# Mutating a minibinder against Cmr5

The target was the CRISPR type III-B/RAMP module-associated protein Cmr5 from Desulfovibrionaceae.

Target sequence: MGNVVALDEFRRALDRREERGPVVPRPEIRGAEIWGRDYRQLEAVVFGLLKVREIAAYHASLRAARHADGSGRAFDQLCLNALDAAYHVEDRGPARLKAAVKPLKEWLLDAMTEDNKRDMAWALVLVDLIEKSPSK

Starting minibinder sequence: MSDSWSEEEIEEKLRILREYESRISSSSSSDSDDEEMLEVIAALIELLEAYAQGEPDLAQILQVLQRMLKYPSEPAVSLFLKVFR

Here is the predicted structure of the unmutated complex.
Amino acid sequence: MGNVVALDEFRRALDRREERGPVVPRPEIRGAEIWGRDYRQLEAVVFGLLKVREIAAYHASLRAARHADGSGRAFDQLCLNALDAAYHVEDRGPARLKAAVKPLKEWLLDAMTEDNKRDMAWALVLVDLIEKSPSK
Amino acid sequence: MSDSWSEEEIEEKLRILREYESRISSSSSSDSDDEEMLEVIAALIELLEAYAQGEPDLAQILQVLQRMLKYPSEPAVSLFLKVFR
Repeated sequence: MGNVVALDEFRRALDRREERGPVVPRPEIRGAEIWGRDYRQLEAVVFGLLKVREIAAYHASLRAARHADGSGRAFDQLCLNALDAAYHVEDRGPARLKAAVKPLKEWLLDAMTEDNKRDMAWALVLVDLIEKSPSK
Repeated sequence: MSDSWSEEEIEEKLRILREYESRISSSSSSDSDDEEMLEVIAALIELLEAYAQGEPDLAQILQVLQRMLKYPSEPAVSLFLKVFR
């Protein structure tokens, strides 16, 4: 009956997960087929913005677990505004999208910490590249 | 003022990247972190050259980001913030 030691290790693993309980998982974009060559430029932009939204939800959940504040909702609304603008680029042109990503960039800079800057830097680069893309 | 980078702005970003690339390449170290950093730098240079030609492939953006996520070292983060800030 050697079950007690294995149960303790299992419970410690659960406890580590529960200490992160309100924290969503870090998004995974490595190795996905999302980088296919036949993506239309708009589809690539929409997908990239969805990934920015996912990484921000991760970091907002870390902050909410410590501070119980609503800053994640404000960022989520900025992401939804940019996604809506991206959806309408073919009908209404890219100007609204380019304007909508500017406050995303500002939020990412303001939310950056030593602990999250590896994630935030890639999101910042994506948002900057979208802002400066050609108007085609 | 255009919503796009001017040719001069793109060349300045390329200059920053190429200076960093040259510094790493002239190092006598063959550190694996340096090799990964060179991969990210090369991908960014290629993308920015496409921006200078006015024909960036936005799927390249996702490929560059994938490389950045694989190797998110402190020197890489500092470089990205210097170039894109």

All structures and effects described here were predicted by computation, and none rests on a binding measurement.

## Binder helix 3 and its neighbors

The first mutant, L58F, was predicted to be neutral. In the starting design, L58 on binder helix 3 lay against target Q41 and V45. Phenylalanine kept these partners, reached target I130 and S133, and came with a backbone hydrogen bond to Q41, while binder L69 gained one to target R30. The added contacts brought no clear advantage, and the starting design remained the current lead.

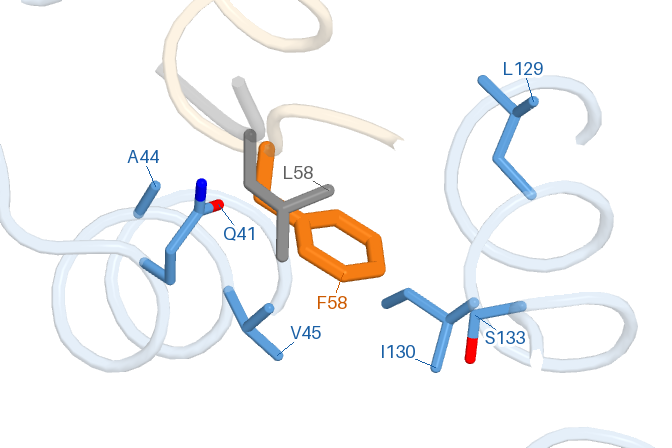
L58F is shown with the old side chain in gray, the new one in orange, and target residues including Q41, V45, I130 and S133 in blue. The close-ups each come from a single predicted structure, whose polar contacts are dashed; only those that persist from model to model count as bonds in the text.

With L62E/F80K, predicted binding was far weaker than for the current lead. L62 on binder helix 3 had rested on target W35 and A44, and F80 on helix 4 had covered target V125. The mutant could not be placed reliably, so its contacts were unknown. Both mutations put a charge where a hydrophobic side chain had met nonpolar surface. The cost of stripping water from those charges is a plausible cause, although neither mutation was tested alone.

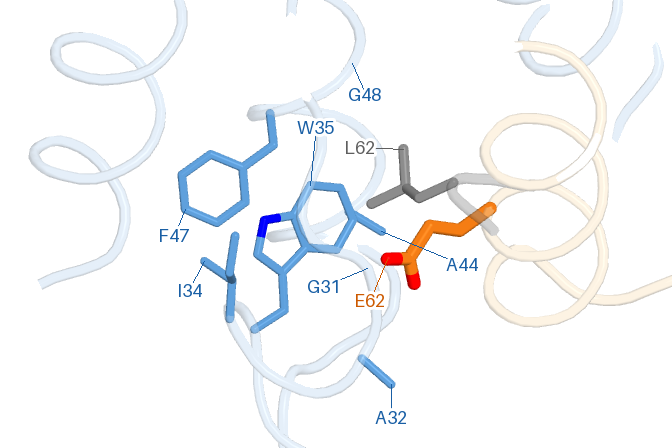
The site of L62E is shown with target residues including W35, A44, F47 and G48.

A59G left predicted binding essentially unchanged and was not kept. This alanine on binder helix 3 only grazed target A44, and glycine was similarly peripheral to Q41 and A44. Elsewhere, binder P72 gained contact with target R30. Glycine generally destabilizes helices, but here the missing methyl group seemed to matter little.

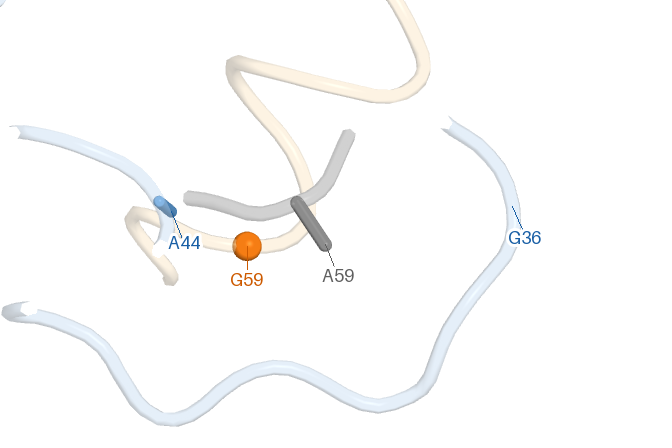
A59G is shown beside target G36 and A44.

The pair L62T/F84D was predicted to be strongly deleterious. In the current lead, binder L62 met target W35 and A44, while F84 on helix 4 lay across target V125, D128 and L129. No dependable model of the mutant complex emerged. Threonine offers less nonpolar surface than leucine, and aspartate would bring a negative charge near target D128, so either mutation could have contributed.

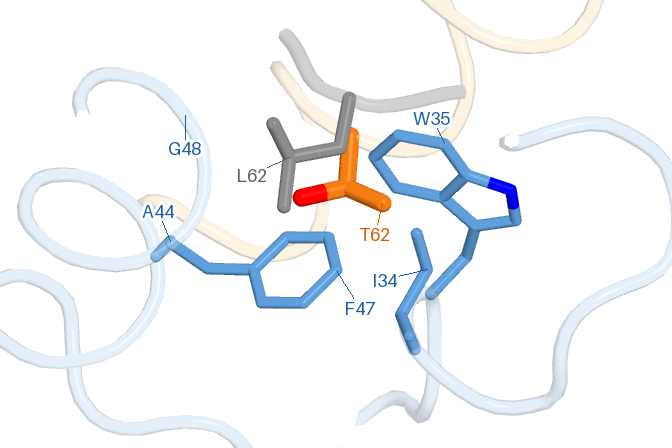
L62T is laid onto the current lead's pose, near target I34, W35, A44, F47 and G48.

## The binder's loops and adjoining helices

Predicted binding was much weaker for Y51I/P72D. Y51 on binder helix 2 had hydrogen-bonded to the backbone of target L129 and leaned against L129, K132 and S133. The binder loop residue P72 had a backbone hydrogen bond with target R118. The mutant's position was too uncertain to interpret, but isoleucine cannot replace a tyrosine hydroxyl, and removing proline may have loosened the loop. The two effects could not be separated.

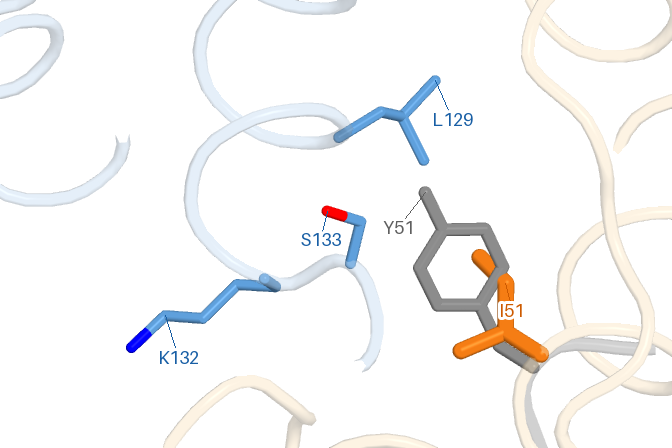
Y51I is overlaid on the current lead's pose beside target L129, K132 and S133.

The single mutation V77L was predicted to be highly deleterious. V77 on binder helix 4 had nestled against target K117 and R118, whose long side chains offer nonpolar surface beneath their charged tips. With leucine, no trustworthy arrangement of the complex was found. Leucine is only one carbon larger, but it branches farther from the backbone, which suggested that this site had little room for a longer side chain.

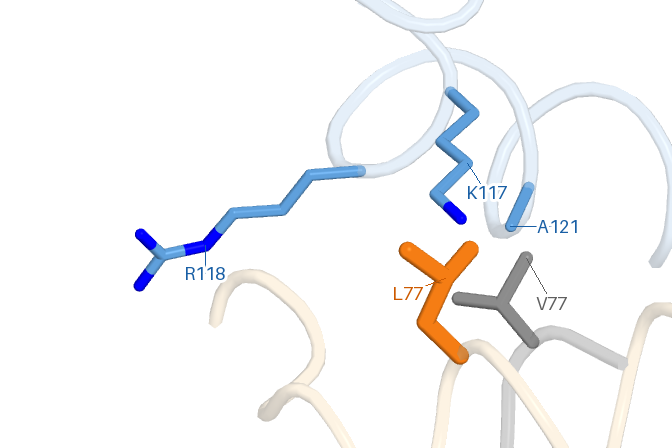
V77L is shown with target K117, R118 and A121.

For S4L/L58V, predicted binding was weaker. Binder loop residue S4 had only brushed target K132 and S133, whereas leucine settled against P134. On helix 3, valine at position 58 retained target Q41 but lost V45. The backbone hydrogen bond of binder D3 also moved from target K98 to K132, and binder E74 came near the like-charged target E114. Losing the hydrophobic contact with V45 may have mattered, but it was not isolated from the other changes.

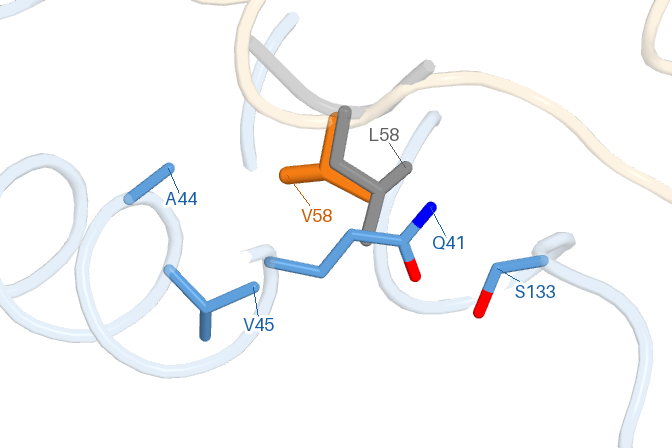
L58V is shown among target Q41, A44, V45 and S133.

Q66N/F84M made predicted binding far weaker. Q66 on binder helix 3 had lain against target W35, and binder F84 against target V125, D128 and L129. Asparagine shortens the reach of glutamine, and methionine replaces a flat ring with a flexible chain. Either could have spoiled the fit despite preserving the general chemistry, though the mutant complex was too uncertain to show how.

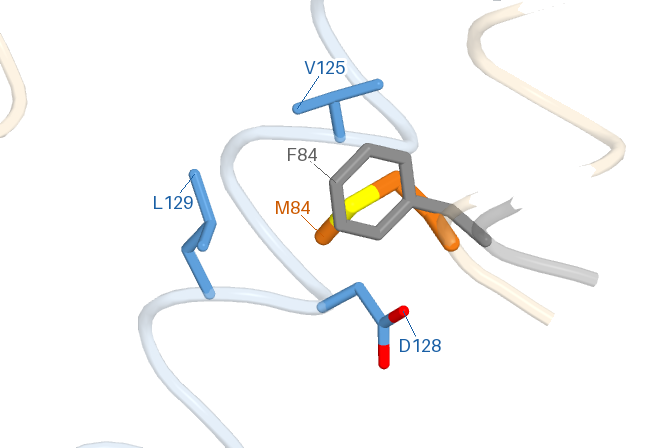
F84M is placed on the current lead's pose with target V125, D128 and L129.

The mutant P56E/K70R was predicted to be neutral. Binder loop residue P56 had contacted target P134, and glutamate instead met S135 and hydrogen-bonded to it. K70 on binder helix 3 had no consistent partner, and arginine only skimmed target I29. Binder W5 and Y51 gained contacts with target D128 and P134, respectively, while L65 lost target W122 and P72 lost its hydrogen bond to target R118. Gains and losses may have balanced, and neither mutation was retained.

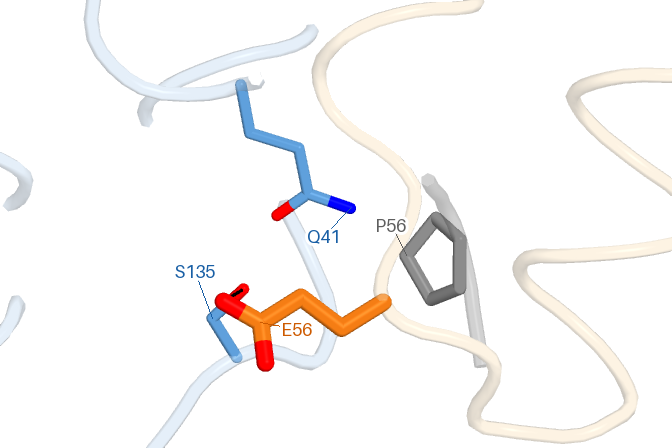
P56E is shown near target Q41 and S135, with the old binder laid onto the new pose.

Much weaker binding was predicted for L47Y/L58K. Tyrosine at position 47 on binder helix 2 preserved leucine's contact with target L129. Lysine at position 58 stayed by target Q41, with a backbone hydrogen bond, but lost V45. The binder also shifted: its W5 and Y51 left target L129, and the Y51 hydrogen bond moved to the backbone of target K132. Extra bulk at position 47 or charge at position 58 could have unsettled this hydrophobic cluster.

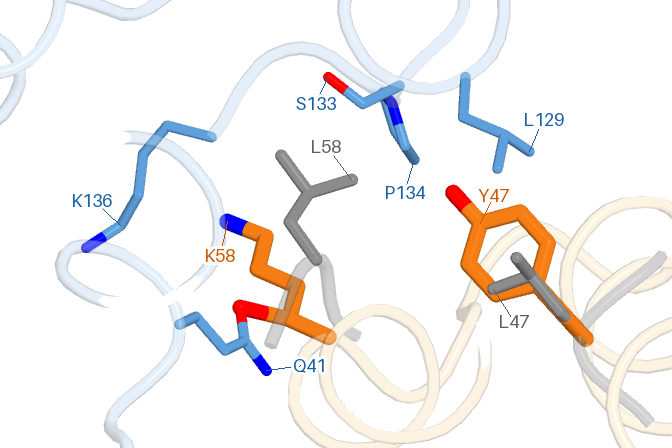
L47Y/L58K is shown with target residues including Q41, L129 and S133, with the old binder superimposed on the new pose.

Predicted binding stayed about the same with V77A/R85E, so the starting design was still the current lead. Alanine at binder position 77 made only glancing contact with target K117, R118 and A121. The binder's terminal R85 had scarcely reached target L109, and glutamate found no regular partner. Binder L62 also lost target W35. Set beside V77L, this suggested that position 77 tolerated shrinking better than growth, although R85E might have masked a cost.

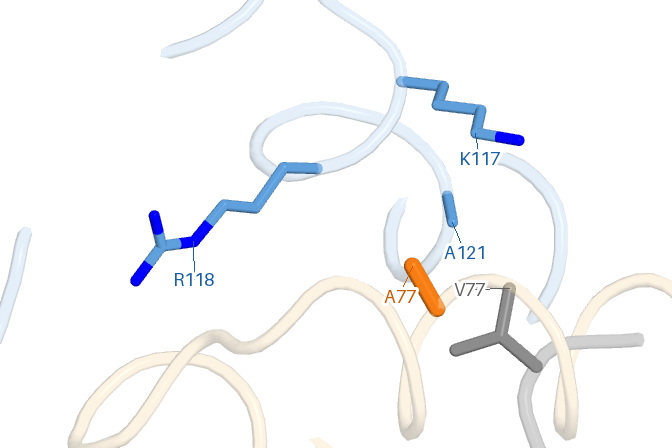
V77A is shown facing target K117, R118 and A121.

## The target surface from W122 to P134

W5Y was predicted to be beneficial. Tryptophan in the binder's N-terminal loop had rested against target L129 and K132. Tyrosine kept K132, gave up L129, and lay against D128, to which it formed a hydrogen bond. A phenolic hydroxyl is a good donor for a carboxylate, so the gain plausibly came from adding a polar partner while keeping an aromatic ring beside K132.

Farther away, binder P72 gained contact with target R30 but lost its hydrogen bond to R118, and binder E74 approached the like charge of target E114. This mutant became the current lead.

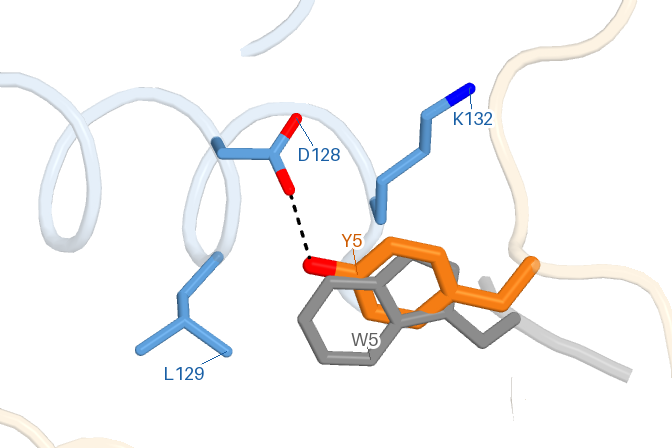
W5Y is shown with target D128, L129 and K132.

Added to W5Y, P56A/L65I made predicted binding stronger. Alanine in the binder loop kept proline's contact with target P134. On helix 3, isoleucine at position 65 retained target W122, V125 and L126 and also reached W35. Binder Y51 gained target P134, and binder I61 gained target L126.

Isoleucine and leucine are the same size but branch differently, so a closer fit to this hydrophobic patch is a reasonable inference. A change in loop geometry from P56A could also have helped, since neither mutation was examined alone. Both joined W5Y in the current lead.

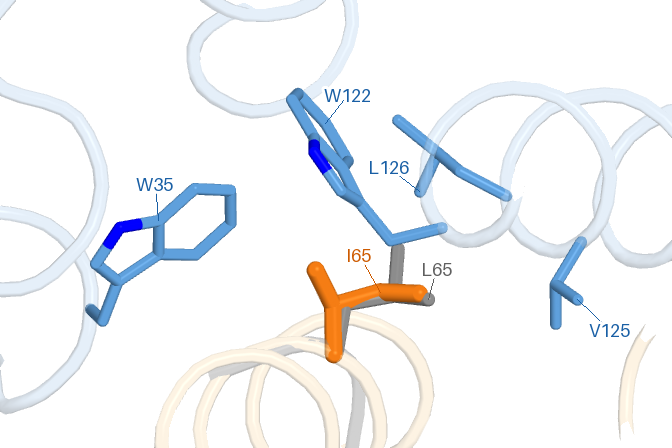
L65I is shown among target W35, W122, V125 and L126.

## The start of binder helix 3 and the face of helix 4

Against this current lead, L58F/F84L was predicted to be strongly deleterious. The binder shifted, and position 58 left target Q41 and V45 for V89, P94 and S133. Leucine at binder position 84 held target V125 but no longer reached D128 or L129. Binder D3 lost target K98 and binder L47 lost target L129, and new contacts, such as binder L62 with target Q41, apparently did not compensate. A larger side chain at one site and a smaller one at the other may together have favored the displacement.

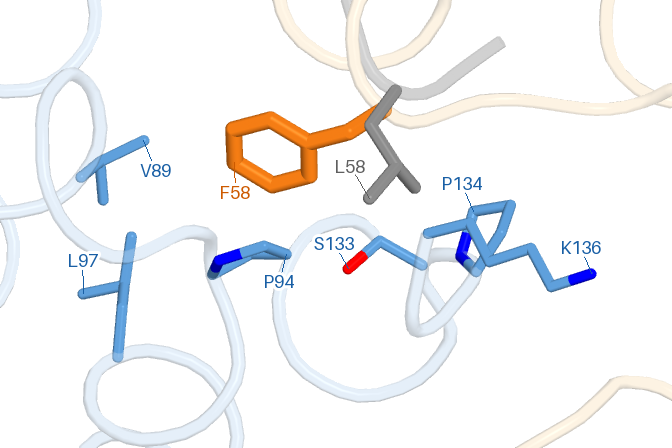
L58F is shown near target residues including V89, P94 and S133, with the old binder laid onto the new pose.

L58F alone gave weaker predicted binding than the current lead. Phenylalanine still met target Q41 and V45, but the backbone hydrogen bond that L58 now made with Q41 disappeared. Binder I61, I65 and P72 lost contact with target L126, W35 and R118, respectively. The same mutation had been neutral in the starting design, so its effect depended on context. The ring may have disturbed the packing that arrived with P56A/L65I.

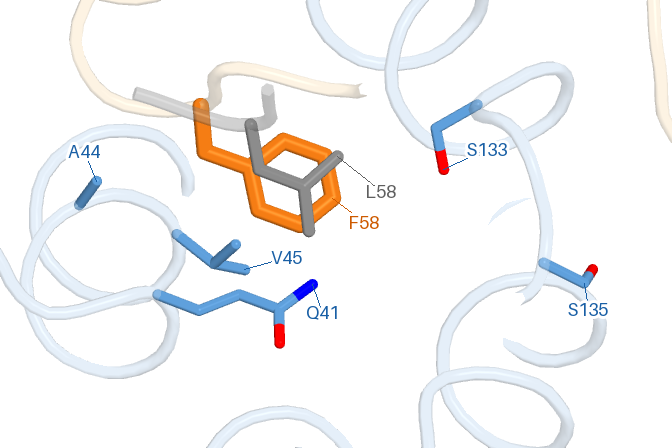
L58F is shown with target Q41, A44, V45, S133 and S135.

The mutation E74N was predicted to be deleterious. E74 on binder helix 4 sat near the negatively charged target E114, but it also formed salt bridges with K117 and R118. Asparagine kept only a faint contact with R118. Binder L58 also lost its hydrogen bond to target Q41, and binder I61 lost target L126. Attraction to the basic residues probably outweighed the repulsion from E114, so removing the charge cost more than it relieved.

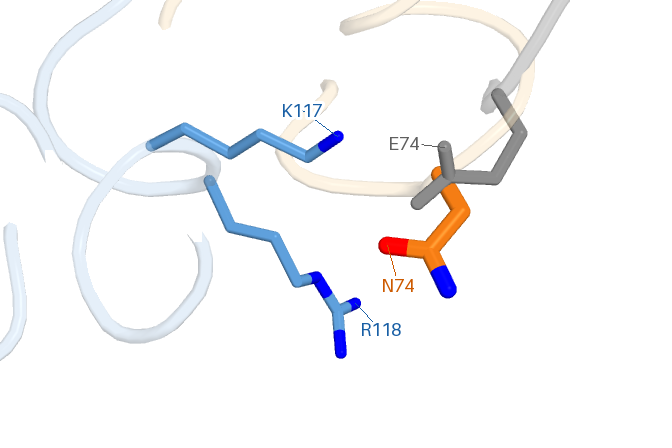
E74N is shown beside target K117 and R118.

With D57T/L58F, predicted binding was far weaker. Binder loop residue D57 had lightly touched target Q41, while threonine had no lasting contact. The binder adopted a different pose, in which position 58 left target Q41 and V45 for L129, K132, S133 and P134. The loss was larger than with L58F alone, implicating D57T in this combination, though the marginal contact of D57 did not explain why.

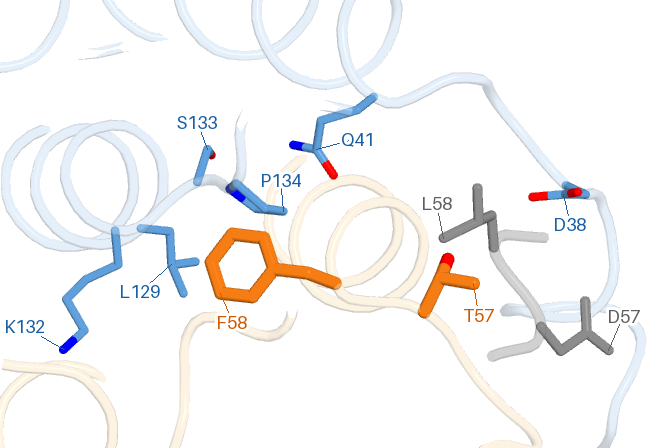
D57T/L58F is shown with target residues including Q41, L129, K132 and P134, with the old binder overlaid on the new pose.

## The interface as a whole

The best design carried W5Y/P56A/L65I, and its predicted binding was far stronger than that of the starting design, with a confidently modelled interface.

Final minibinder sequence: MSDSYSEEEIEEKLRILREYESRISSSSSSDSDDEEMLEVIAALIELLEAYAQGEADLAQILQVIQRMLKYPSEPAVSLFLKVFR

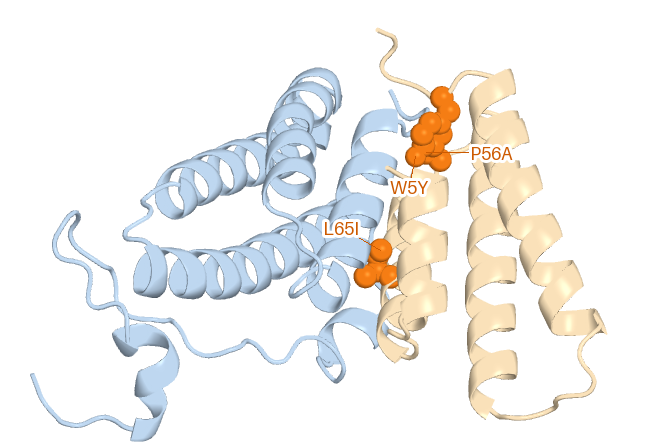
The whole final complex is shown with the target in pale blue, the binder in pale orange, and the side chains that differ from the start as orange spheres.

The predictions favored a hydrophobic binder face shaped to target W35, W122, V125, L126 and L129. Binder I61, L62, I65, M68 and L69 supplied it from helix 3, flanked by L47 and F84. Isoleucine at position 65 was favored together with alanine at 56. Leucine remained the preferred residue at position 58, against target Q41 and V45, and a small nonpolar side chain suited position 77.

Around that core, the predictions favored polar groups with specific partners: binder Y5 with target D128, binder Y51 with the backbone of target L129, and binder E74 with target K117 and R118. They argued against leucine at binder position 77, removing the charge at 74, and phenylalanine at 58 in the improved design. Polar replacements at 62, lysine at 80, and loss of the aromatic ring at 51 or 84 also looked best avoided, although that evidence came only from paired mutations.